Side-chain swaps in a minibinder against a TfoX N-terminal domain protein

The target was a TfoX N-terminal domain-containing protein from Paracoccaceae. Its site combined strands and loops, with a hydrophobic surface rich in methionine and phenylalanine and several arginines and lysines around it.

Target sequence: MAWDEAVAQRIRTALGPLAAETVERKMFGGLCFLLRGHMLGGASGAGMGGGALLRVGPEGEAEALALPGVAPMILRGRPMRGFVKLSPQAAADPGTLPRLVALAAAFTAALPPK

The starting binder, a helical protein of 63 residues: MSKKKFKRIKRRARRLLKKPDGPTAEEVFEAFEGADPDDEDAIYLALLLLTDDPEEAEEFLNE

Backbone model:
């Protein structure tokens, strides 16, 4: 088990009041955040390189990738459409993670209710 | 050993893909319980199921 609790707390802070509406679940050594049944993102486990993972959606991907330190999420050489990843160093930057969380929350709110 | 674990996880994932309305997030977490935290195949498949991408998940399972 090994996500950085500081990253998890930064996600909660960036969500603001919306954090109380999320469900947090451990998975693959990380902490996954869900909003109304939809995956929003999470604090990545050490086995996945740490940092943060955000589901910004296919339409939000270009905007997210323009931010400093944001990269596509690659698993086994395969990009996950609509996902971006932040290194542990970039996730500590006070300007980037909150903007990614805002994009992910907006994408999630546009999804059909579950 | 991890190959045996992933074979069981794939079997569970195939059952989740048969659900007409897709799995709930809780059903996905249950199916992937015990997966190795660095198993990128398992992580990829879990994320596809959590994000309602059944066509991509089916393609992956058939590799």
């Amino acid at each position: 088990m090994a996500w950085d609790e500081a990253v998890a707390q930064r996600i909660r802070t960036a969500l603001g009041p919306l954090a109380a509406e999320t469900v947090e679940r451990k998975m693959f050594g990380g902490l996954c955040f869900l909003l109304r049944g939809h995956m929003l993102g999470g604090a990545s486990g050490a086995g996945m390189g740490g940092g943060a993972l955000l589901r910004v959606g296919p339409e939000g991907e270009a905007e997210a990738l323009a931010l400093p330190g944001v990269a596509p999420m690659i698993l086994r050489g395969r990009p996950m459409r609509g996902f971006v990843k932040l290194s542990p160093q970039a996730a500590a930057d006070p300007g980037t993670l909150p903007r990614l969380v805002a994009l992910a929350a907006a994408f999630t709110a546009a999804l059909p209710p579950k | 050993m991890s190959k045996k674990k992933f074979k069981r996880i794939k079997r569970r994932a195939r059952r989740l893909l048969k659900k007409p309305d897709g799995p709930t997030a809780e059903e996905v977490f249950e199916a992937f319980e015990g997966a190795d935290p660095d198993d990128e195949d398992a992580i990829y498949l879990a994320l596809l199921l959590l994000t309602d991408d059944p066509e991509e998940a089916e393609e992956f399972l058939n590799e």

All structures here were computed, and every verdict on binding was a prediction drawn from a modeled interface, not a measurement. Each candidate was made from, and compared with, the best design up to that point, called the parent sequence.

Candidate 1. D36G/A42G/L48G removed three binder side chains. Asp36, in a loop, had grazed target Phe28, while in helix 3 Ala42 had rested against the same ring and Leu48 against target Met80. The predicted effect was strongly negative. The glycines hardly reached those partners, and binder Leu47 lost target Met73. Glycine offers little nonpolar surface and tends to loosen helices, either of which could have contributed.

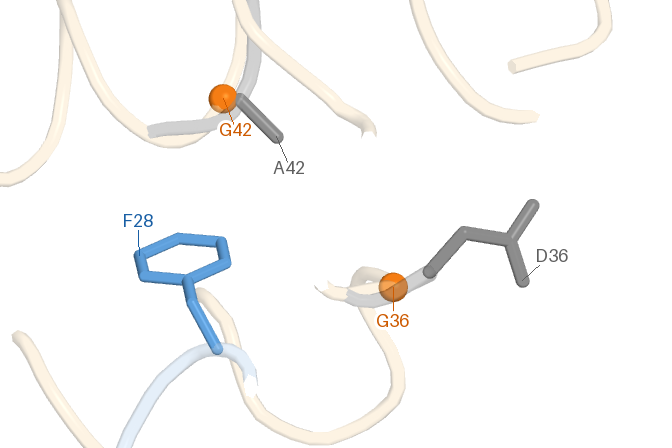
A42G and D36G beside target Phe28, with old side chains in gray, new ones in orange and target residues in blue. Dashes in these pictures mark polar contacts in a single prediction; the text counts only contacts that most of the models share.

Candidate 2. In F29W/F32L/I43Y, binder Phe29 of helix 2 had covered target Arg25, Met27, Cys32 and Leu34. Binder Phe32 had met target Met27 and Phe28, and binder Ile43 had met target Phe28, Met48 and Leu75. Predicted binding was about unchanged. Trp29 kept its partners and hydrogen-bonded to the backbone of target Lys26, and Tyr43 added target Met27, but Leu32 only skimmed target Phe28. Gains and losses may have canceled, and the parent sequence stayed.

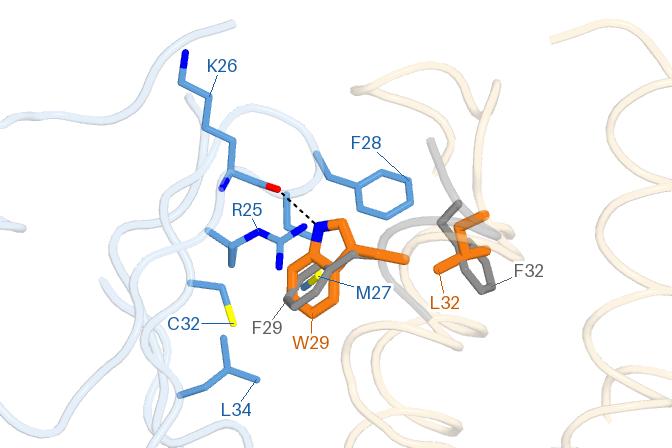
F29W and F32L with target Arg25, Lys26, Met27, Phe28, Cys32 and Leu34.

Candidate 3. Y44Q replaced a ring in the binder's helix 3 that had lain against target Leu75 and Met80. This candidate was expected to be a weaker binder. Gln44 still touched both residues, so the difference probably lay in the quality of contact: a flexible, polar amide covers greasy side chains less well than an aromatic ring.

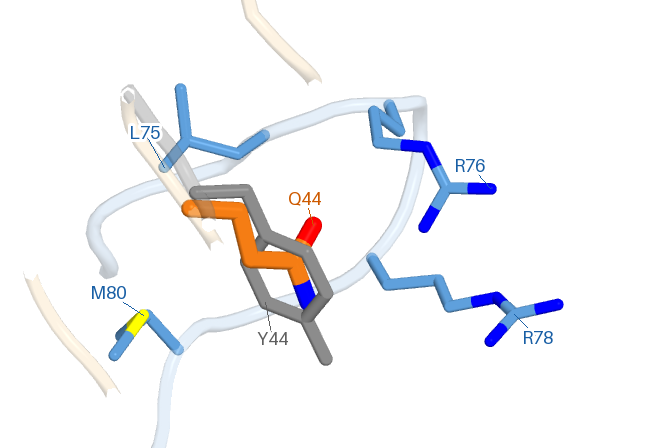
Y44Q among target Leu75, Arg76, Arg78 and Met80.

Candidate 4. D41A/Y44F/T51A/D52N altered binder Asp41 and Asp52, which had formed salt bridges with target Arg76 and Lys114, respectively. It also changed Tyr44, beside target Leu75 and Met80, and Thr51, beside target Arg55 and Phe83. The candidate came out behind in the prediction. Phe44 kept its partners and added target Arg78, and Ala51 retained a backbone hydrogen bond to target Arg55, but both salt bridges vanished. Losing acids next to a basic rim was a plausible cause, though no swap was isolated.

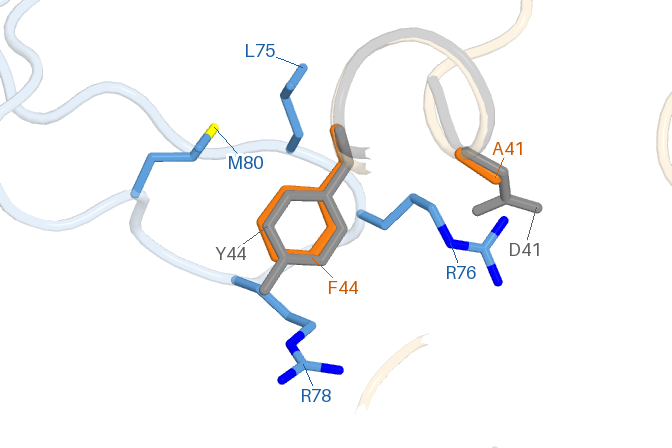
Y44F and D41A with target Leu75, Arg76, Arg78 and Met80.

Candidate 5. P37E changed a proline that had leaned on target Phe28 from the loop before the binder's helix 3. The predicted effect was neutral. Glu37 touched target Phe28 and Gly29 but formed no hydrogen bond, and that extra touch apparently counted for little. The proline stayed.

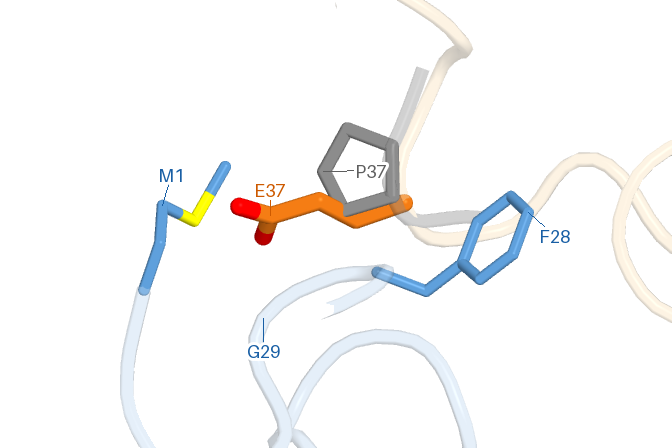
P37E near target Met1, Phe28 and Gly29.

Candidate 6. D53R reversed the charge of a binder residue in the loop after helix 3, where the aspartate had made no lasting target contact. The swap was predicted to boost binding. Arg53 hydrogen-bonded to the backbone of target Arg81, although binder Leu50 lost target Met39. Arginine's long reach and ability to donate hydrogen bonds seemed to outweigh the nearby positive charge of Arg81. This became the parent sequence.

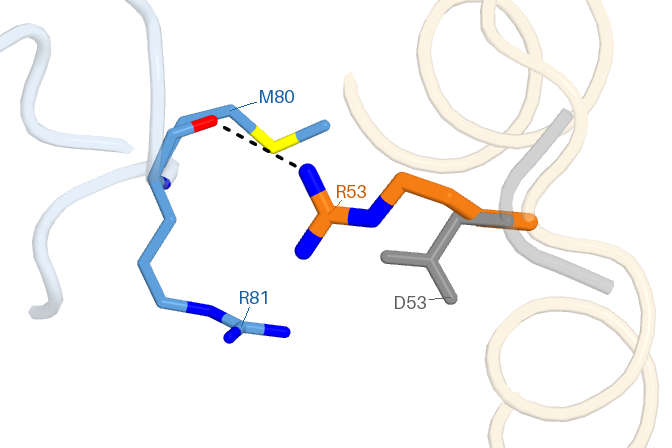
D53R beside target Met80 and Arg81.

Candidate 7. L47W/L48A/R53Q involved binder Leu47, which had nestled among target Met39, Met73, Met80 and Phe83, and Leu48, which had touched target Met80. Binder Arg53 had held the backbone of target Arg81. A much weaker binder was expected. Trp47 retained only Met80, Ala48 lost contact, and Gln53 merely brushed Arg81. Tryptophan may have been too bulky for the leucine's niche, but the other losses could also explain the drop.

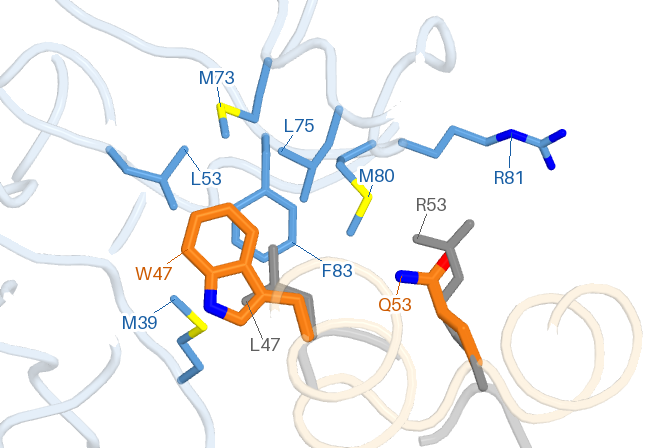
L47W and R53Q with target Met39, Leu53, Met73, Leu75, Met80, Arg81 and Phe83.

Candidate 8. P23I replaced a binder loop proline that had only a glancing contact with target Lys114. The prediction put it level with the parent sequence, which was retained. Ile23 stayed just as peripheral, probably too far out for its side chain to matter much, while binder Ala46 picked up target Met27.

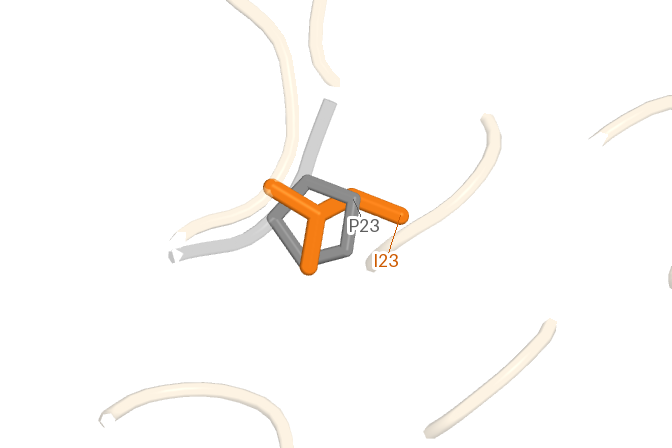
P23I, with no target residue close enough to be drawn.

Candidate 9. R12K exchanged one basic residue for another in the binder's helix 1, where Arg12 had no steady partner on the target. Predicted binding hardly moved. Lys12 likewise stayed clear of the target and preserved the charge, so the interface had little reason to respond. The swap was set aside.

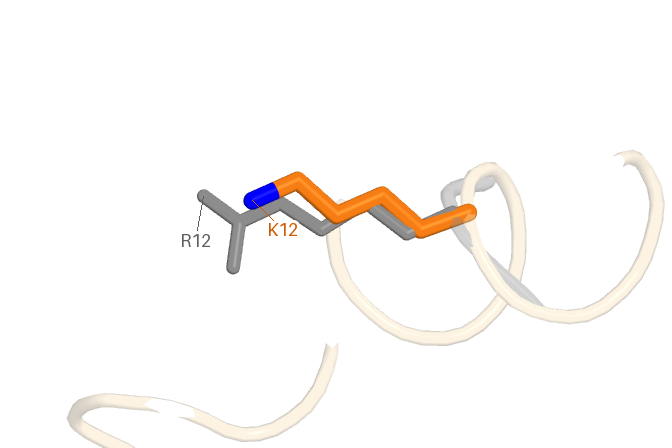
R12K, with no target residue near enough to show.

Candidate 10. D36F/A42Y/R53F introduced three aromatic rings into the binder. Asp36 had skimmed target Phe28, Ala42 had sat against it, and Arg53 had bonded to the backbone of target Arg81. The combination was predicted to diminish binding sharply. Phe36 and Tyr42 found no new partners, and Phe53 could not supply the side-chain hydrogen bond. That loss, perhaps with crowding at position 42, may have outweighed new backbone bonds from binder Pro23 and Thr51 to target Lys114 and Arg55.

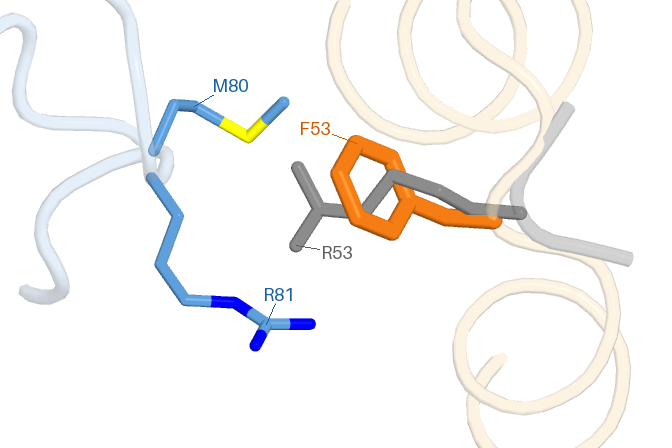
R53F next to target Met80 and Arg81.

Candidate 11. R12K/P23I/P37D/P54E combined four binder swaps. Arg12 and Pro54 had been out of steady contact, Pro23 had grazed target Lys114, and Pro37 had rested on target Phe28. The predicted effect was positive, and all four entered the parent sequence. Asp37 kept Phe28 and hydrogen-bonded to the backbone of target Gly29, which the longer glutamate had not done, and binder Leu50 regained target Met39. Since R12K and P23I had each been neutral alone, the new bond was an appealing explanation, but Glu54 or the combination could also have helped.

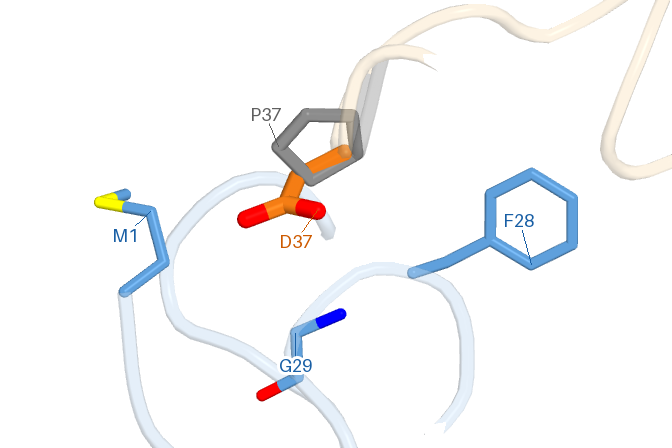
P37D near target Met1, Phe28 and Gly29.

Candidate 12. In E40R/Y44F/E63A, binder Glu40 had touched target Leu75 and bonded to the backbone of target Arg76. Binder Tyr44 had lain against target Arg76 and Met80, and Glu63 had formed a salt bridge with that arginine. The candidate came out far behind in the prediction. Its placement on the target was too uncertain for new contacts to be read. Removing two acids and adding a positive charge near target Arg76 might have been responsible.

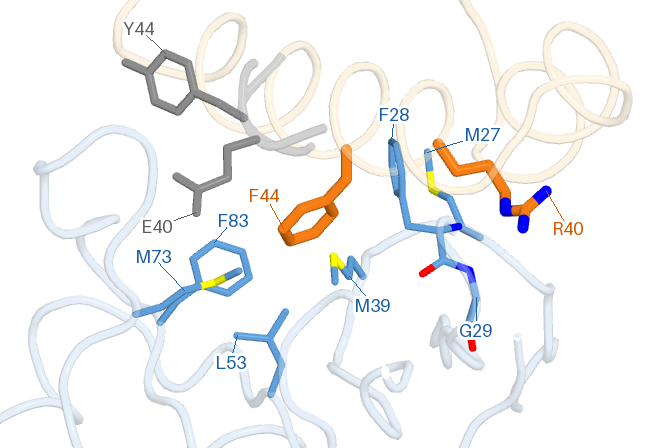
Y44F and E40R laid onto the parent sequence's pose, with target Met27, Phe28, Gly29, Met39, Leu53, Met73 and Phe83.

Candidate 13. L50R changed a leucine late in the binder's helix 3 that had fitted against target Met27 and Met39. This single swap had a large negative predicted effect. Arg50 hydrogen-bonded to the backbone of target Gly37 but gave up both methionines. Unlike position 53, this position already had hydrophobic partners, and a polar bond was apparently a poor trade for them.

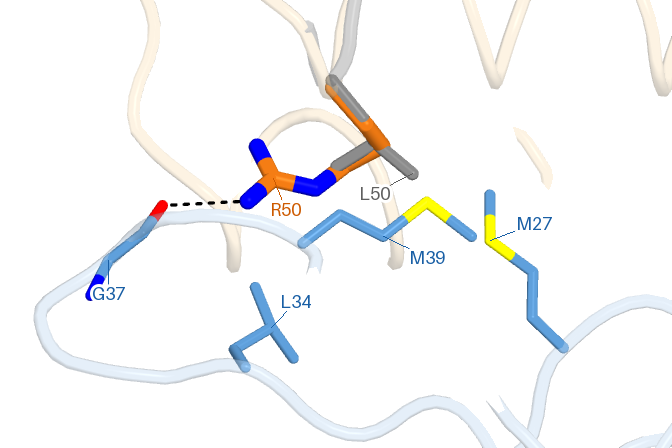
L50R with target Met27, Leu34, Gly37 and Met39.

Candidate 14. I23D/D41Y/T51E/D52Q redistributed the binder's acids. Ile23 had brushed target Lys114, Asp41 and Asp52 had paired with target Arg76 and Lys114, and Thr51 had touched target Arg55 and Phe83. The result was expected to bind far more weakly. Glu51 gained a salt bridge with Arg55, but Tyr41 and Gln52 only rested against their former charge partners, and Asp23 made no steady contact. Binder Glu63 also lost its bridge to target Arg76. The new ion pair probably could not repay those losses.

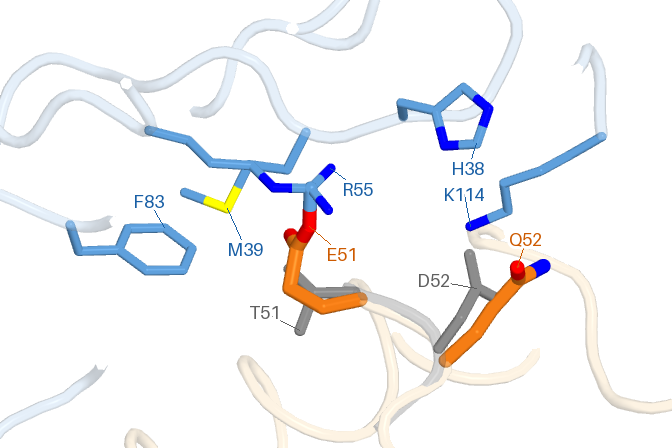
T51E and D52Q with target His38, Met39, Arg55, Phe83 and Lys114.

Candidate 15. F6M/A31V/E58K changed residues in the binder's helices 1, 2 and 4, none of which had been in steady contact with the target. It came out ahead in the prediction and became the parent sequence. The new side chains also stayed off the target, although binder Ile23 gained a backbone hydrogen bond to target Lys114. The contacts did not otherwise explain the gain, which may have reflected a subtle adjustment of the binder's fold.

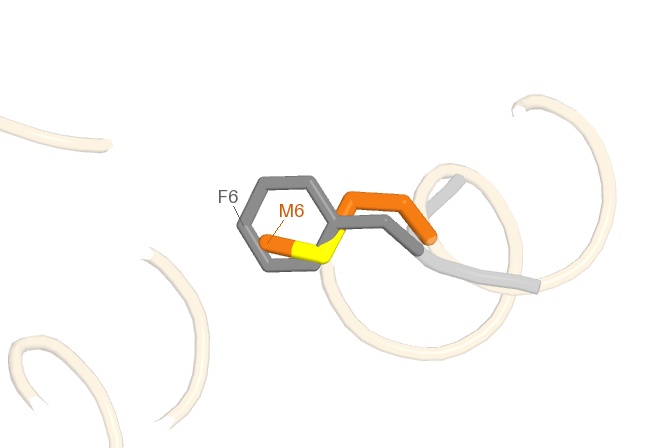
F6M, with no target residue within drawing range.

Candidate 16. In I23N/F29I/E40D/A46P, binder Ile23 had made that backbone bond, and Phe29 had covered target Arg25, Met27, Cys32 and Leu34. Binder Glu40 had engaged target Leu75 and Arg76, and Ala46 had met target Met27 and Phe28. Predicted binding fell steeply. Asn23 and Asp40 preserved the hydrogen bonds, but Ile29 lost Cys32 and Pro46 lost Met27. Binder Phe32 and Ala42 also left target Phe28, while new contacts appeared around binder Ala25. Proline may have distorted helix 3, though the smaller residue at 29 was another suspect.

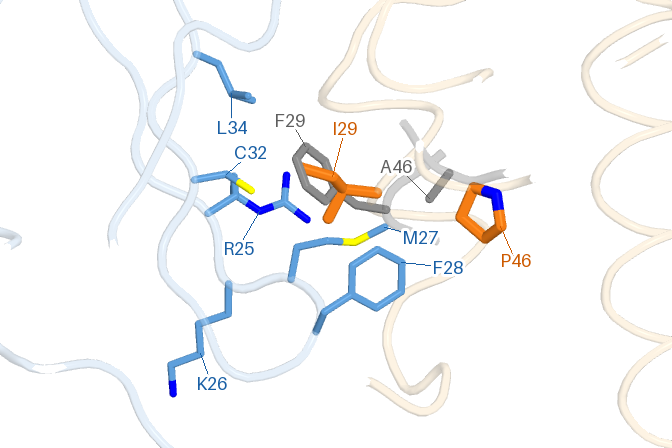
F29I and A46P with target Arg25, Lys26, Met27, Phe28, Cys32 and Leu34.

Candidate 17. Y44F, on its own, removed the hydroxyl from the binder ring lying against target Leu75, Arg76 and Met80. The predicted effect was negligible, and tyrosine stayed. Phe44 kept the same partners. Together with the glutamine result, this suggested that the ring mattered more than the hydroxyl, and that the other swaps had driven the setbacks in candidates 4 and 12.

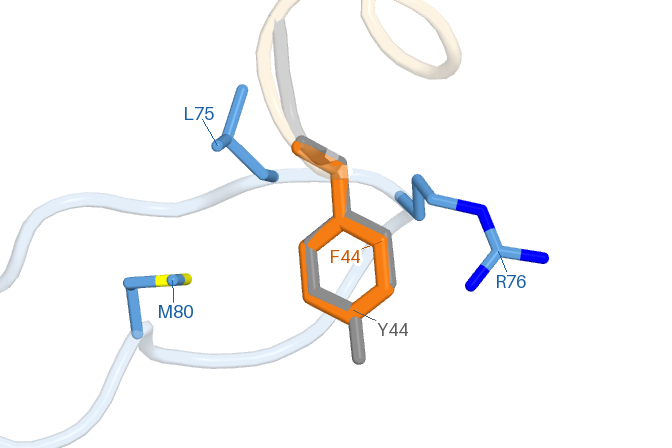
Y44F against target Leu75, Arg76 and Met80.

Candidate 18. A25L/D37F/L50F enlarged three binder side chains. Ala25 had lightly touched target Leu34 and Gly37, Asp37 had met target Phe28 and bonded to the Gly29 backbone, and Leu50 had contacted target Met27. These swaps were predicted to diminish binding greatly. Leu25 settled against Leu34 and Phe50 added target Met39, but Phe37 lost the hydrogen bond. Binder Ile23, Phe29 and Leu47 also lost target Lys114, Cys32 and Met73, respectively, hinting that the added bulk had shifted the fit.

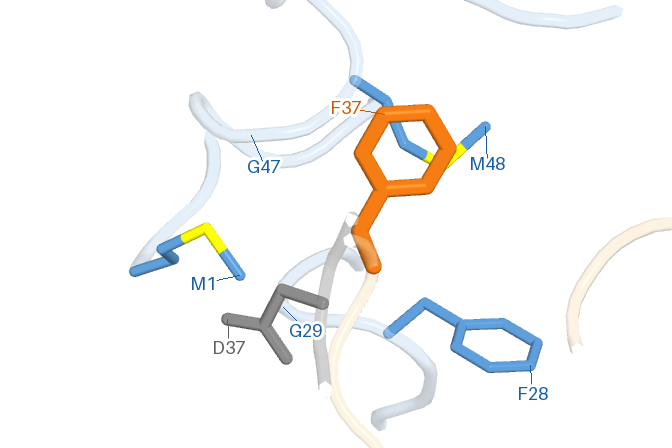
D37F with target Met1, Phe28, Gly29, Gly47 and Met48.

Candidate 19. A46L lengthened a small side chain in the binder's helix 3 that had sat against target Met27 and Phe28. A weaker binder was expected. Leu46 kept both partners, but binder Leu50 lost target Met27 and Ile23 lost its bond to target Lys114. The larger residue probably acted as a wedge where alanine had let the surfaces close.

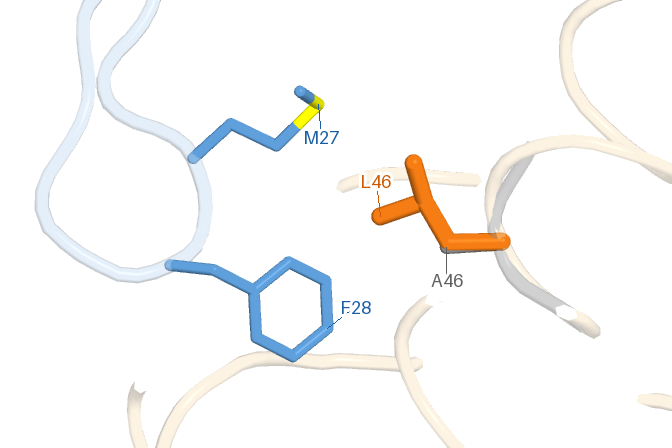
A46L against target Met27 and Phe28.

The best design overall was candidate 15, which carried F6M/R12K/P23I/A31V/P37D/D53R/P54E/E58K. It was predicted to bind far better than the starting design, and its interface was modeled with confidence.

Final sequence: MSKKKMKRIKRKARRLLKKPDGITAEEVFEVFEGADDDDEDAIYLALLLLTDREEEAKEFLNE

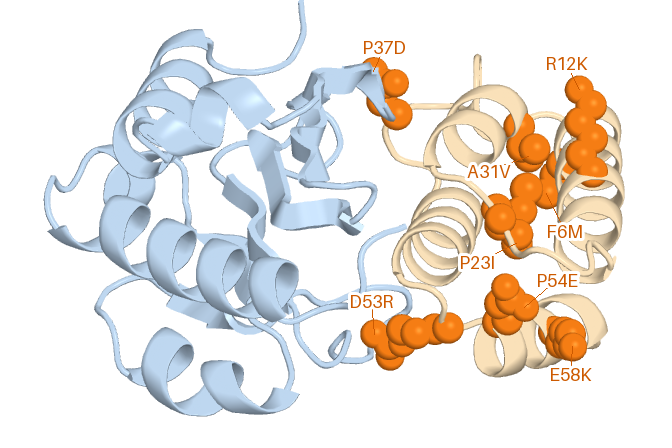
The whole final complex, with the target in pale blue, the binder in pale orange and side chains that differ from the start as orange spheres.

The predictions favored a close-fitting hydrophobic center. On the binder, that meant an aromatic residue at 29 over target Met27, Cys32 and Leu34, and Phe32, Ala42, Ile43 and Ala46 around target Phe28. It also meant an aromatic ring at 44 against target Leu75 and Met80, and leucines at 47, 48 and 50 on the target's methionines. Single swaps supported the ring at 44, a small residue at 46 and a nonpolar one at 50, whereas the other preferences rested on modeled contacts and grouped swaps.

Around that center, the predictions favored binder acids at 40, 41 and 63 near target Arg76, and at 52 near target Lys114. They also favored side chains that reached the target's backbone: Arg53 to target Arg81 and, less certainly, Asp37 to target Gly29. The changes to avoid were extra bulk at 46, a positive charge at 50 and a polar amide at 44. Combinations that put glycine or proline into helix 3, crowded the center or stripped away the edge acids also fared poorly in the predictions.